One glutamate on a helix of the transcriptional repressor NrdR gets unusual attention: four side chains of the starting nanobody's CDR2 loop meet it, through packing, a hydrogen bond and a salt bridge.

Target: MKCPYCGDKETKVVDSRSYSDGNSIKRRRECDLCNKRFNTIEKIFNLPIVVIKKNGEVEEFDRNKIYQGIIRSLVKRSYVQNKVDEMIDEIEREILTNYDGKIHSNVLGDTILEKLFLFDEVAYIRFASVYNKFENLDSFLNTIKEVKKRKRKR

Starting nanobody: ELQLVESGGGLVQAGGSLTVSCAASGRDFSNYDMAWSRQAPGKERELVAGITLFGRTIYADTVKGRFTISRDNAKNTLYLQMNSLKPEDTAMYYCAASNHGILGDLSRYDYWGQGTQVTVSG

The two are predicted to dock like this:
Amino acid sequence: MKCPYCGDKETKVVDSRSYSDGNSIKRRRECDLCNKRFNTIEKIFNLPIVVIKKNGEVEEFDRNKIYQGIIRSLVKRSYVQNKVDEMIDEIEREILTNYDGKIHSNVLGDTILEKLFLFDEVAYIRFASVYNKFENLDSFLNTIKEVKKRKRKR
Amino acid sequence: ELQLVESGGGLVQAGGSLTVSCAASGRDFSNYDMAWSRQAPGKERELVAGITLFGRTIYADTVKGRFTISRDNAKNTLYLQMNSLKPEDTAMYYCAASNHGILGDLSRYDYWGQGTQVTVSG
């Protein structure tokens, strides 16, 4: 790995840690020449995942788009960054194993909602209100009723 | 703790139908992802079907179109309707639950029943 500070080709790993429940490896590297340290994340390159839109168009799965949607739903909520990454890694694995790497956009949205429900129920409501595009009061009230019903049963 | 008890297994002729059930107790199972798995003698345990807490389903390719997983949260009961049964469906069938995991990844299911035997003759 090339040093980002001085450009030297010789950097060494000085620490390795599991990240995102073992789906990535976080490594601390040190340059042999300038002794500066930096972090890298090792993960699988180019997961073979596509999203099939309602109109039949196929687009590449965009992890960052999913991440931004989840983080927007978590505004002013307390959360651990690593747990959000773990949630997305779980979604990716479900797509690969259960859908052969090809998922319809509505099924992907339902999967995200299910993960959010277990993660943070307010984030779930926020995501559902935007994702489902239900702008009438009845649709919103039904979502709240379902959350309250399941919370009472916990 | 959540406890799972399967029932409804038995002997059935090839081409026949059978429903197996899984009763949950100790906790409300409505917030759990559920699965049916099976294990034939000398083989590894395999996924048959999964259902999320909100009712989204998946099926193994070997059972698609023949088996239907369903849940009744009011009765804390999971079902597997098996139609067009084949001798290769003969196995011990297990109910499993997860409150955090990956649908269909059996290594992520923490709660297991003792199983119910399904035997398909002919």

That glutamate is E114, with both chains numbered sequentially rather than by an antibody scheme. The binder's CDR1 reaches target R150, while CDR3 lies along the target helix bearing E90, R93, E94 and N98. All structures and outcomes here are computed, with no experiment behind them. Each variant mutates the baseline, the best design so far.

## Variant 1: I58W and I102R

Q: What happens when two isoleucines change, through I58W in CDR2 and I102R in CDR3?

A: Predicted binding is sharply reduced. I58 rested against target N98 and I102 against E90, R93 and E94, but the variant cannot be placed reliably. Arginine might suit the glutamates, yet it would also bring positive charge near R93.

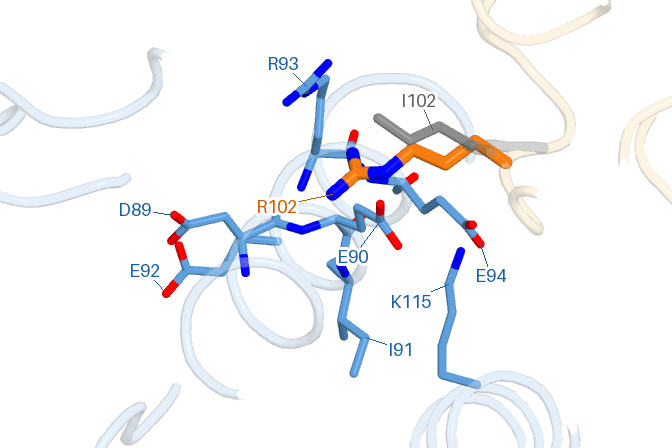
I102R laid onto the baseline pose, with the old side chain gray, the new one orange and target residues, including E90, R93 and E94, blue. These views use one predicted model apiece and draw its polar contacts as dashes; the text follows the consensus of the predictions, so the two can differ.

## Variant 2: N31Y and I102L

Q: How do N31Y in CDR1 and the conservative I102L fare?

A: The calculation strongly disfavors them. N31 hydrogen-bonded to the backbone of target R150, and no dependable model shows what tyrosine does instead. Either mutation could be responsible.

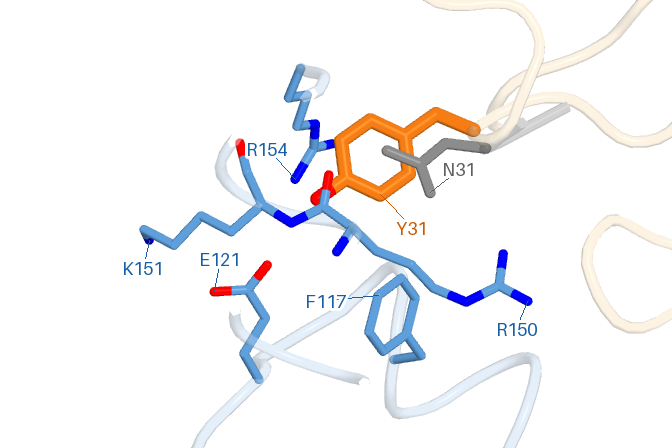
N31Y beside target F117, E121 and R150.

## Variant 3: L103F and G104Y

Q: What do two adjacent CDR3 aromatics, L103F and G104Y, do?

A: They are predicted to diminish binding greatly, and the pose is uncertain. The L103 backbone bonded to target E94 and N98, while G104 grazed N98. Bulky rings may disturb the loop shape behind those bonds.

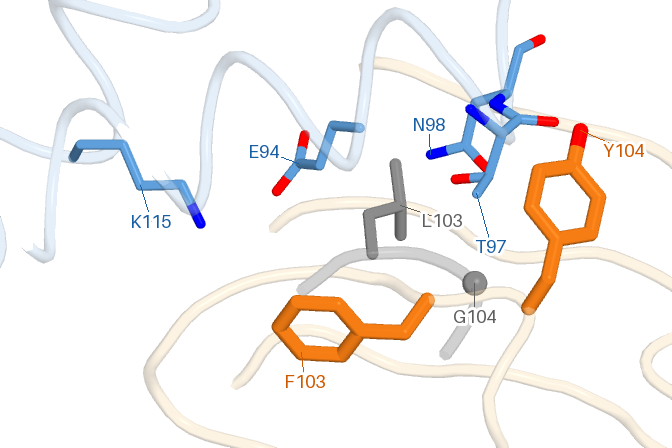
L103F and G104Y overlaid on the baseline pose near target E94 and N98.

## Variant 4: N31F and N99S

Q: What about replacing two asparagines, with N31F and N99S?

A: A large predicted loss follows, with no trustworthy pose. Phenylalanine's side chain cannot hydrogen-bond to target R150. Binder N99 only brushed target L118, though it might help shape CDR3.

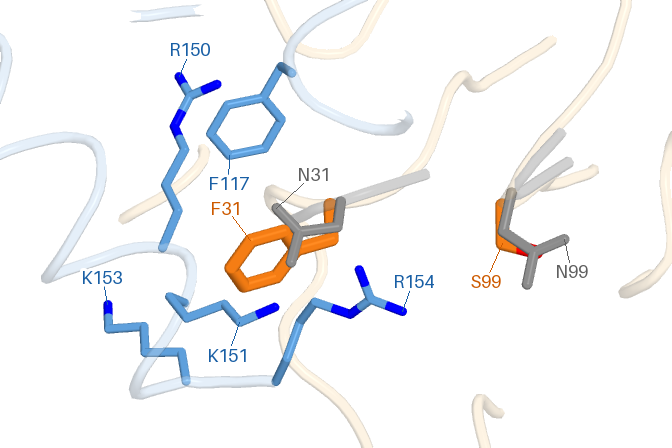
N31F and N99S, with target F117, R150 and K153.

## Variant 5: N31R and T52S

Q: How does N31R fare alongside T52S in CDR2?

A: Predicted binding is improved, and this becomes the baseline. R31 keeps the bond to the target's R150 backbone, lies against F117, R150 and R152, and forms a salt bridge with E121. S52 still hydrogen-bonds to target E114 without threonine's packing, and binder D28 leaves target K153. Arginine's reach and charge are a plausible explanation, but neither mutation is tested alone.

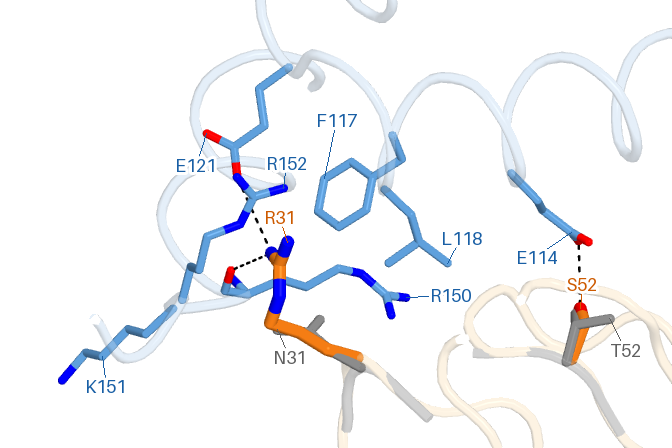
N31R and T52S among target E114, F117, E121 and R150.

## Variant 6: L53I and F54N

Q: What follows from L53I and F54N in CDR2?

A: The pair is predicted to be highly deleterious, and no pose is convincing. Together L53 and F54 covered target E114, F117, L118, Y124 and R150. A small, polar asparagine probably replaces a ring poorly on this partly aromatic patch.

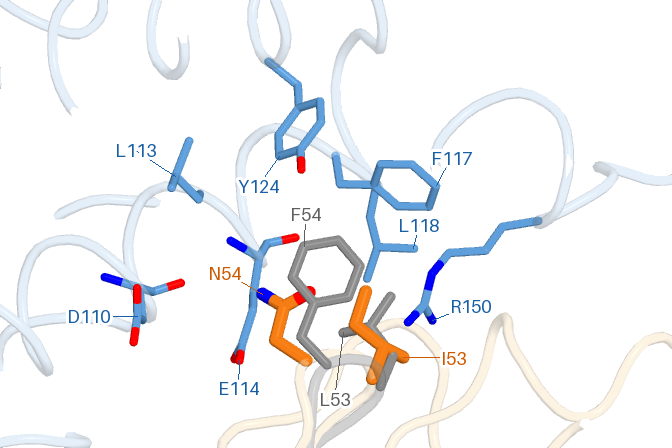
L53I and F54N laid onto the baseline pose by target F117, L118 and Y124.

## Variant 7: I102L and L103F

Q: What if CDR3 exchanges hydrophobic side chains, with I102L and L103F?

A: Predicted binding falls steeply. L102 makes backbone bonds to target E94 and N98 where I102 packed against E90, and F103 leans on E94 where L103 bonded to N98. The bond to target K115 shifts from binder G101 to H100, and binder R56 loses its packing against target T111. The loop seems to settle into a poorer arrangement.

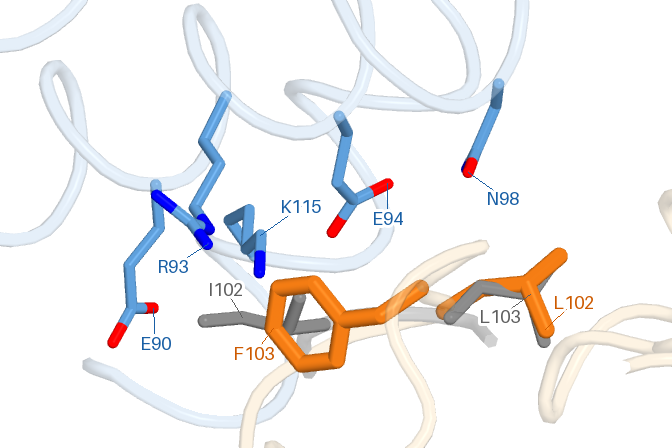
I102L and L103F beside target E90, E94 and N98.

## Variant 8: S52H and I102Y

Q: How are the rings of S52H and I102Y received?

A: They are heavily disfavored by the calculation, which cannot settle on a pose. S52 bonded to target E114 and I102 touched E90; either site may be too tight for a ring.

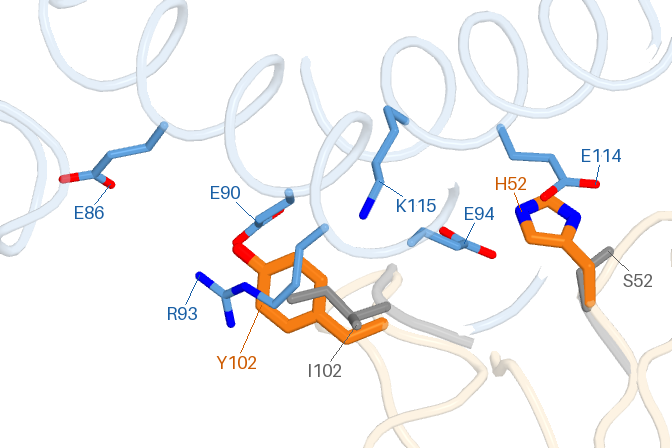
S52H and I102Y overlaid on the baseline pose near target E90, R93 and E114.

## Variant 9: S52T and I102L

Q: What does restoring threonine through S52T do alongside I102L?

A: Predicted binding is much reduced. T52 keeps the bond to target E114 and adds packing, L102 touches E94 as well as E90, and binder L53 loses target L118. These modest shifts do not explain so large a drop.

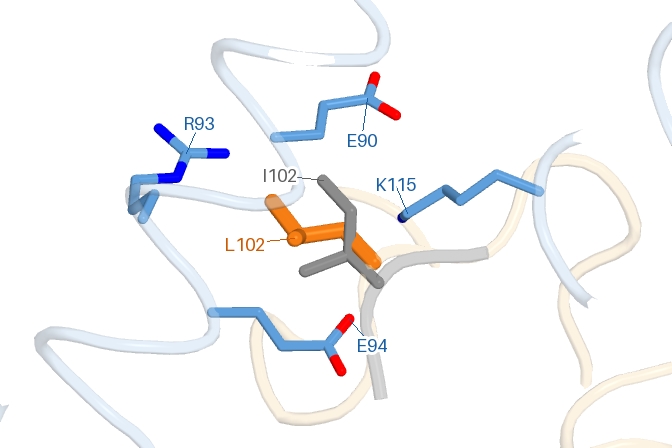
I102L against target E90, R93 and E94.

## Variant 10: F54Y and D105N

Q: What if F54Y adds a hydroxyl and D105N removes a CDR3 charge?

A: The result is a major predicted loss, without a reliable structure. D105 formed a salt bridge with target R93, while F54 nestled against F117 and Y124, where a hydroxyl might be costly to bury.

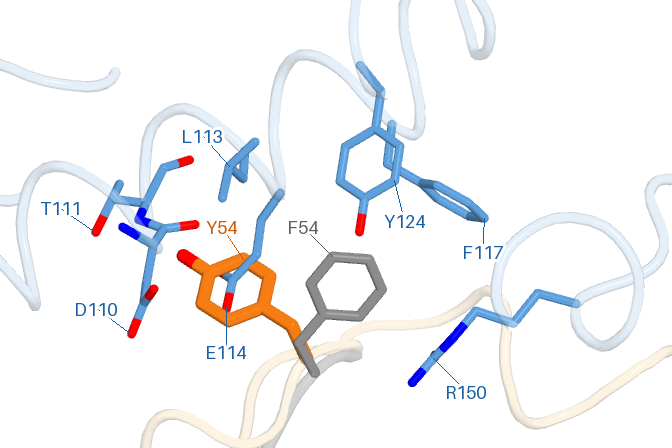
F54Y laid onto the baseline pose among target L113, F117 and Y124.

## Variant 11: G26K and R31W

Q: How does CDR1 respond to G26K and R31W?

A: They are predicted to diminish binding severely, leaving the placement unclear. G26 had no lasting target contact, whereas R31 paired with target E121, a salt bridge tryptophan cannot make.

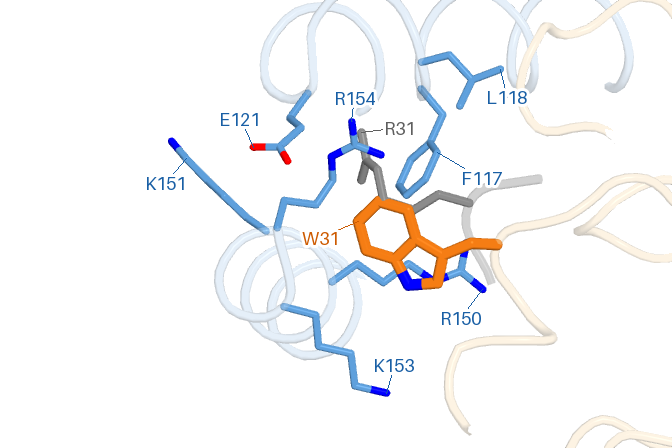
R31W near target F117, E121 and R150.

## Variant 12: R31Y and L103R

Q: What if arginine moves between loops, through R31Y and L103R?

A: This is strongly disfavored by the calculation, and no firm pose emerges. Tyrosine lacks the charge to pair with target E121, and arginine may unsettle the backbone bond that L103 made to target N98.

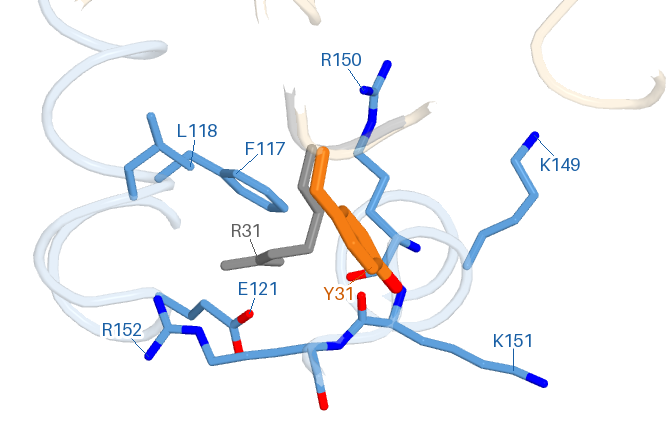
R31Y overlaid on the baseline pose by target F117, E121 and R150.

## Variant 13: S30R and D33Y

Q: What do S30R and D33Y do in CDR1?

A: They are predicted to boost binding, and both join the baseline. R30 lacks the backbone bond S30 made to target R150. Y33 skims target E114, K115 and L118, where D33 had no steady contact.

Elsewhere, binder R31 gains a bond to the target's L118 backbone. Binder L53 and F54 release target R150, and F54 adds packing against L113 and a backbone bond to E114. Removing an acid near E114 may help, though the credit belongs to the pair.

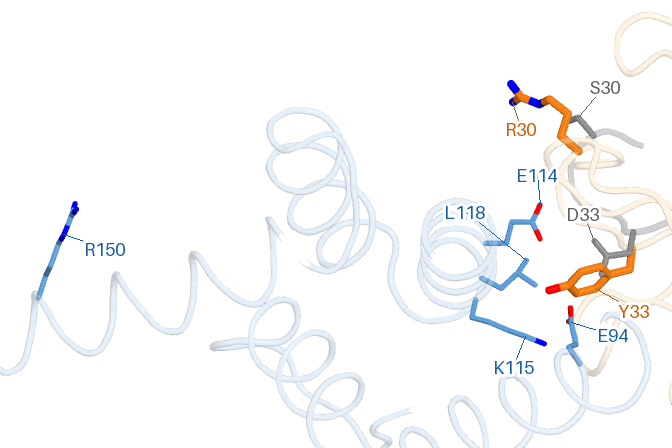
S30R and D33Y with target E114, K115, L118 and R150.

## Variant 14: I58L and D105N

Q: How does D105N fare when paired with I58L?

A: Predicted binding is essentially unchanged, so the baseline stays. L58 only brushes target N98, where I58 packed, and N105 gives up the salt bridge to R93. Both contacts seem dispensable, which casts suspicion on F54Y in variant 10.

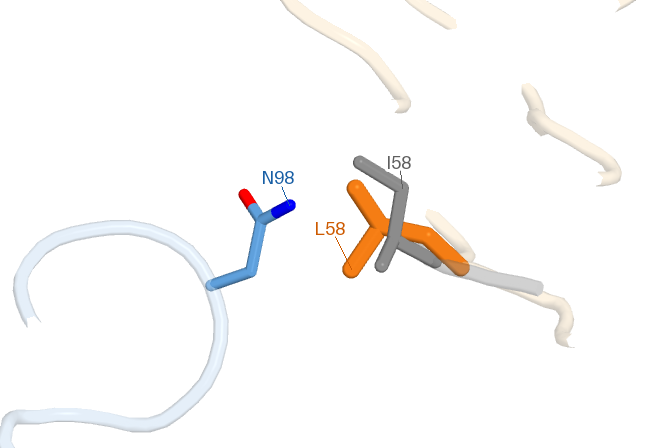
I58L beside target N98.

## Variant 15: G101S and R108S

Q: What comes of two CDR3 serines, G101S and R108S?

A: They are predicted to be deleterious. S101 preserves the backbone bond to target K115, but S108 loses the salt bridge to D21, and binder R31 loses its bond to target L118. Any relief of repulsion between R108 and target R93 apparently fails to compensate.

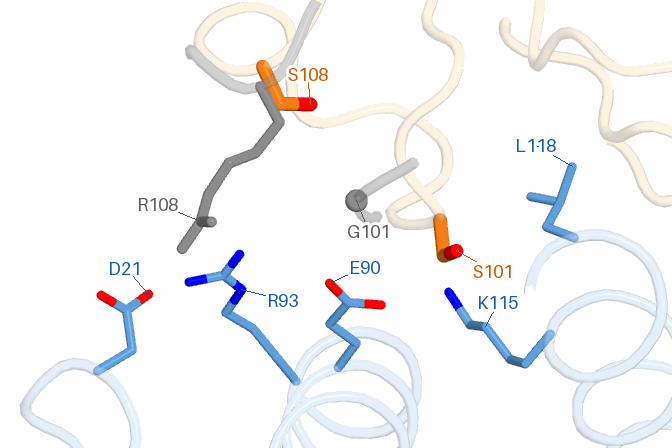
G101S and R108S with target D21, R93 and K115.

## Variant 16: Y33F and R56Y

Q: What is the effect of Y33F with R56Y in CDR2?

A: Predicted binding is greatly reduced. F33 packs against target E114, which Y33 only skimmed, and Y56 finds V107 and D110. Gone are R56's salt bridges to target E94 and E114 and its hydrogen bond to Y99. That acidic spot probably needs a positive charge.

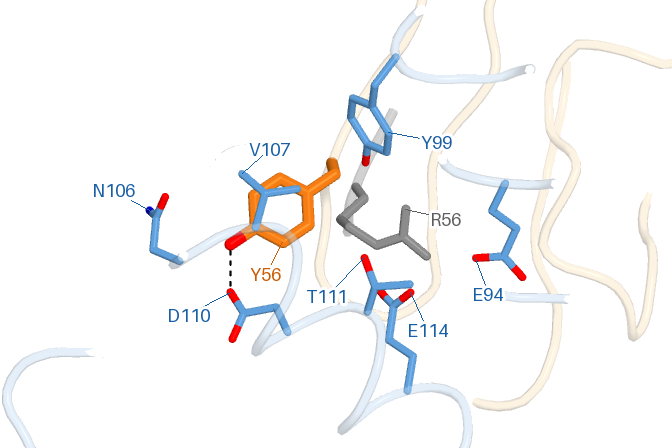
R56Y among target E94, V107, D110 and E114.

## Variant 17: Y33R and G101Y

Q: Where do Y33R and G101Y lead?

A: They bring a steep predicted loss and an unresolved pose. Y33 lay near target K115, to which G101's backbone bonded. Arginine could repel that lysine, and tyrosine could crowd it.

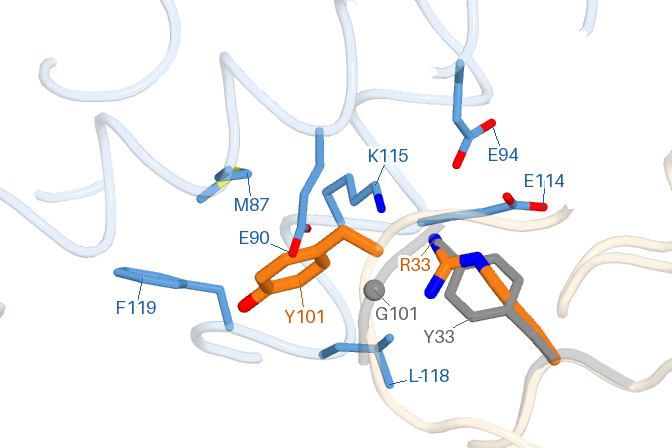
Y33R and G101Y laid onto the baseline pose near target E114, K115 and L118.

## Variant 18: S52T and G101V

Q: What about two branched side chains, S52T and G101V?

A: The calculation disfavors them by a wide margin. Their bonds to target E114 and K115 survive, and binder R56 gains contacts with target V107 and T111, but binder L103 loses its backbone bond to target N98. Valine may strain a turn suited to glycine.

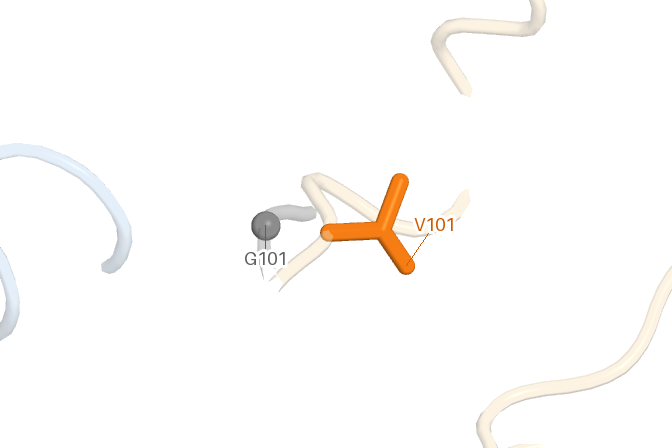
G101V, with the baseline binder laid onto the new pose.

## What NrdR wants from a binder

The best design is variant 13, carrying S30R, N31R, D33Y and T52S, with predicted binding far better than at the start.

Final nanobody: ELQLVESGGGLVQAGGSLTVSCAASGRDFRRYYMAWSRQAPGKERELVAGISLFGRTIYADTVKGRFTISRDNAKNTLYLQMNSLKPEDTAMYYCAASNHGILGDLSRYDYWGQGTQVTVSG

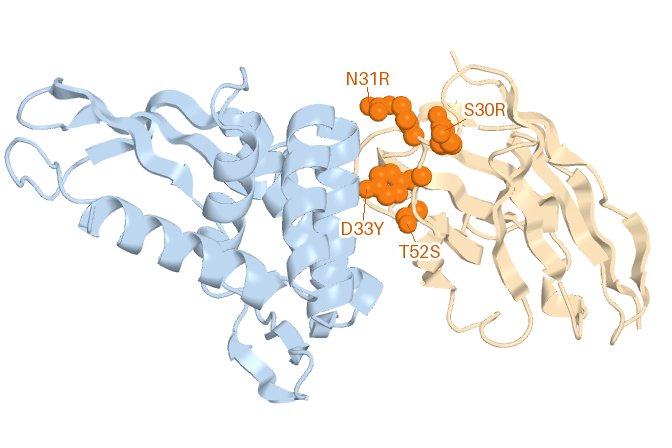
The final complex, with the target pale blue, the binder pale orange and side chains that differ from the start as orange spheres.

The predictions favor arginines facing the target's acids: binder R31 at E121, and R56 between E94 and E114. They also favor a small hydrogen-bonding S52 at target E114, with hydrophobic L53 and F54 covering the target patch of L113, F117, L118 and Y124. In CDR3 they prefer glycine at 101, isoleucine at 102 and leucine at 103, which supply packing and backbone bonds to target E94, N98 and K115.

Binder positions 58 and 105 appear to tolerate conservative changes. The calculation disfavors variants with aromatics at 31 or 56, more polar residues at 54, anything larger than serine at 52, or substitutions at 101 through 104. Since mutations always come in pairs, each single-position preference remains an inference.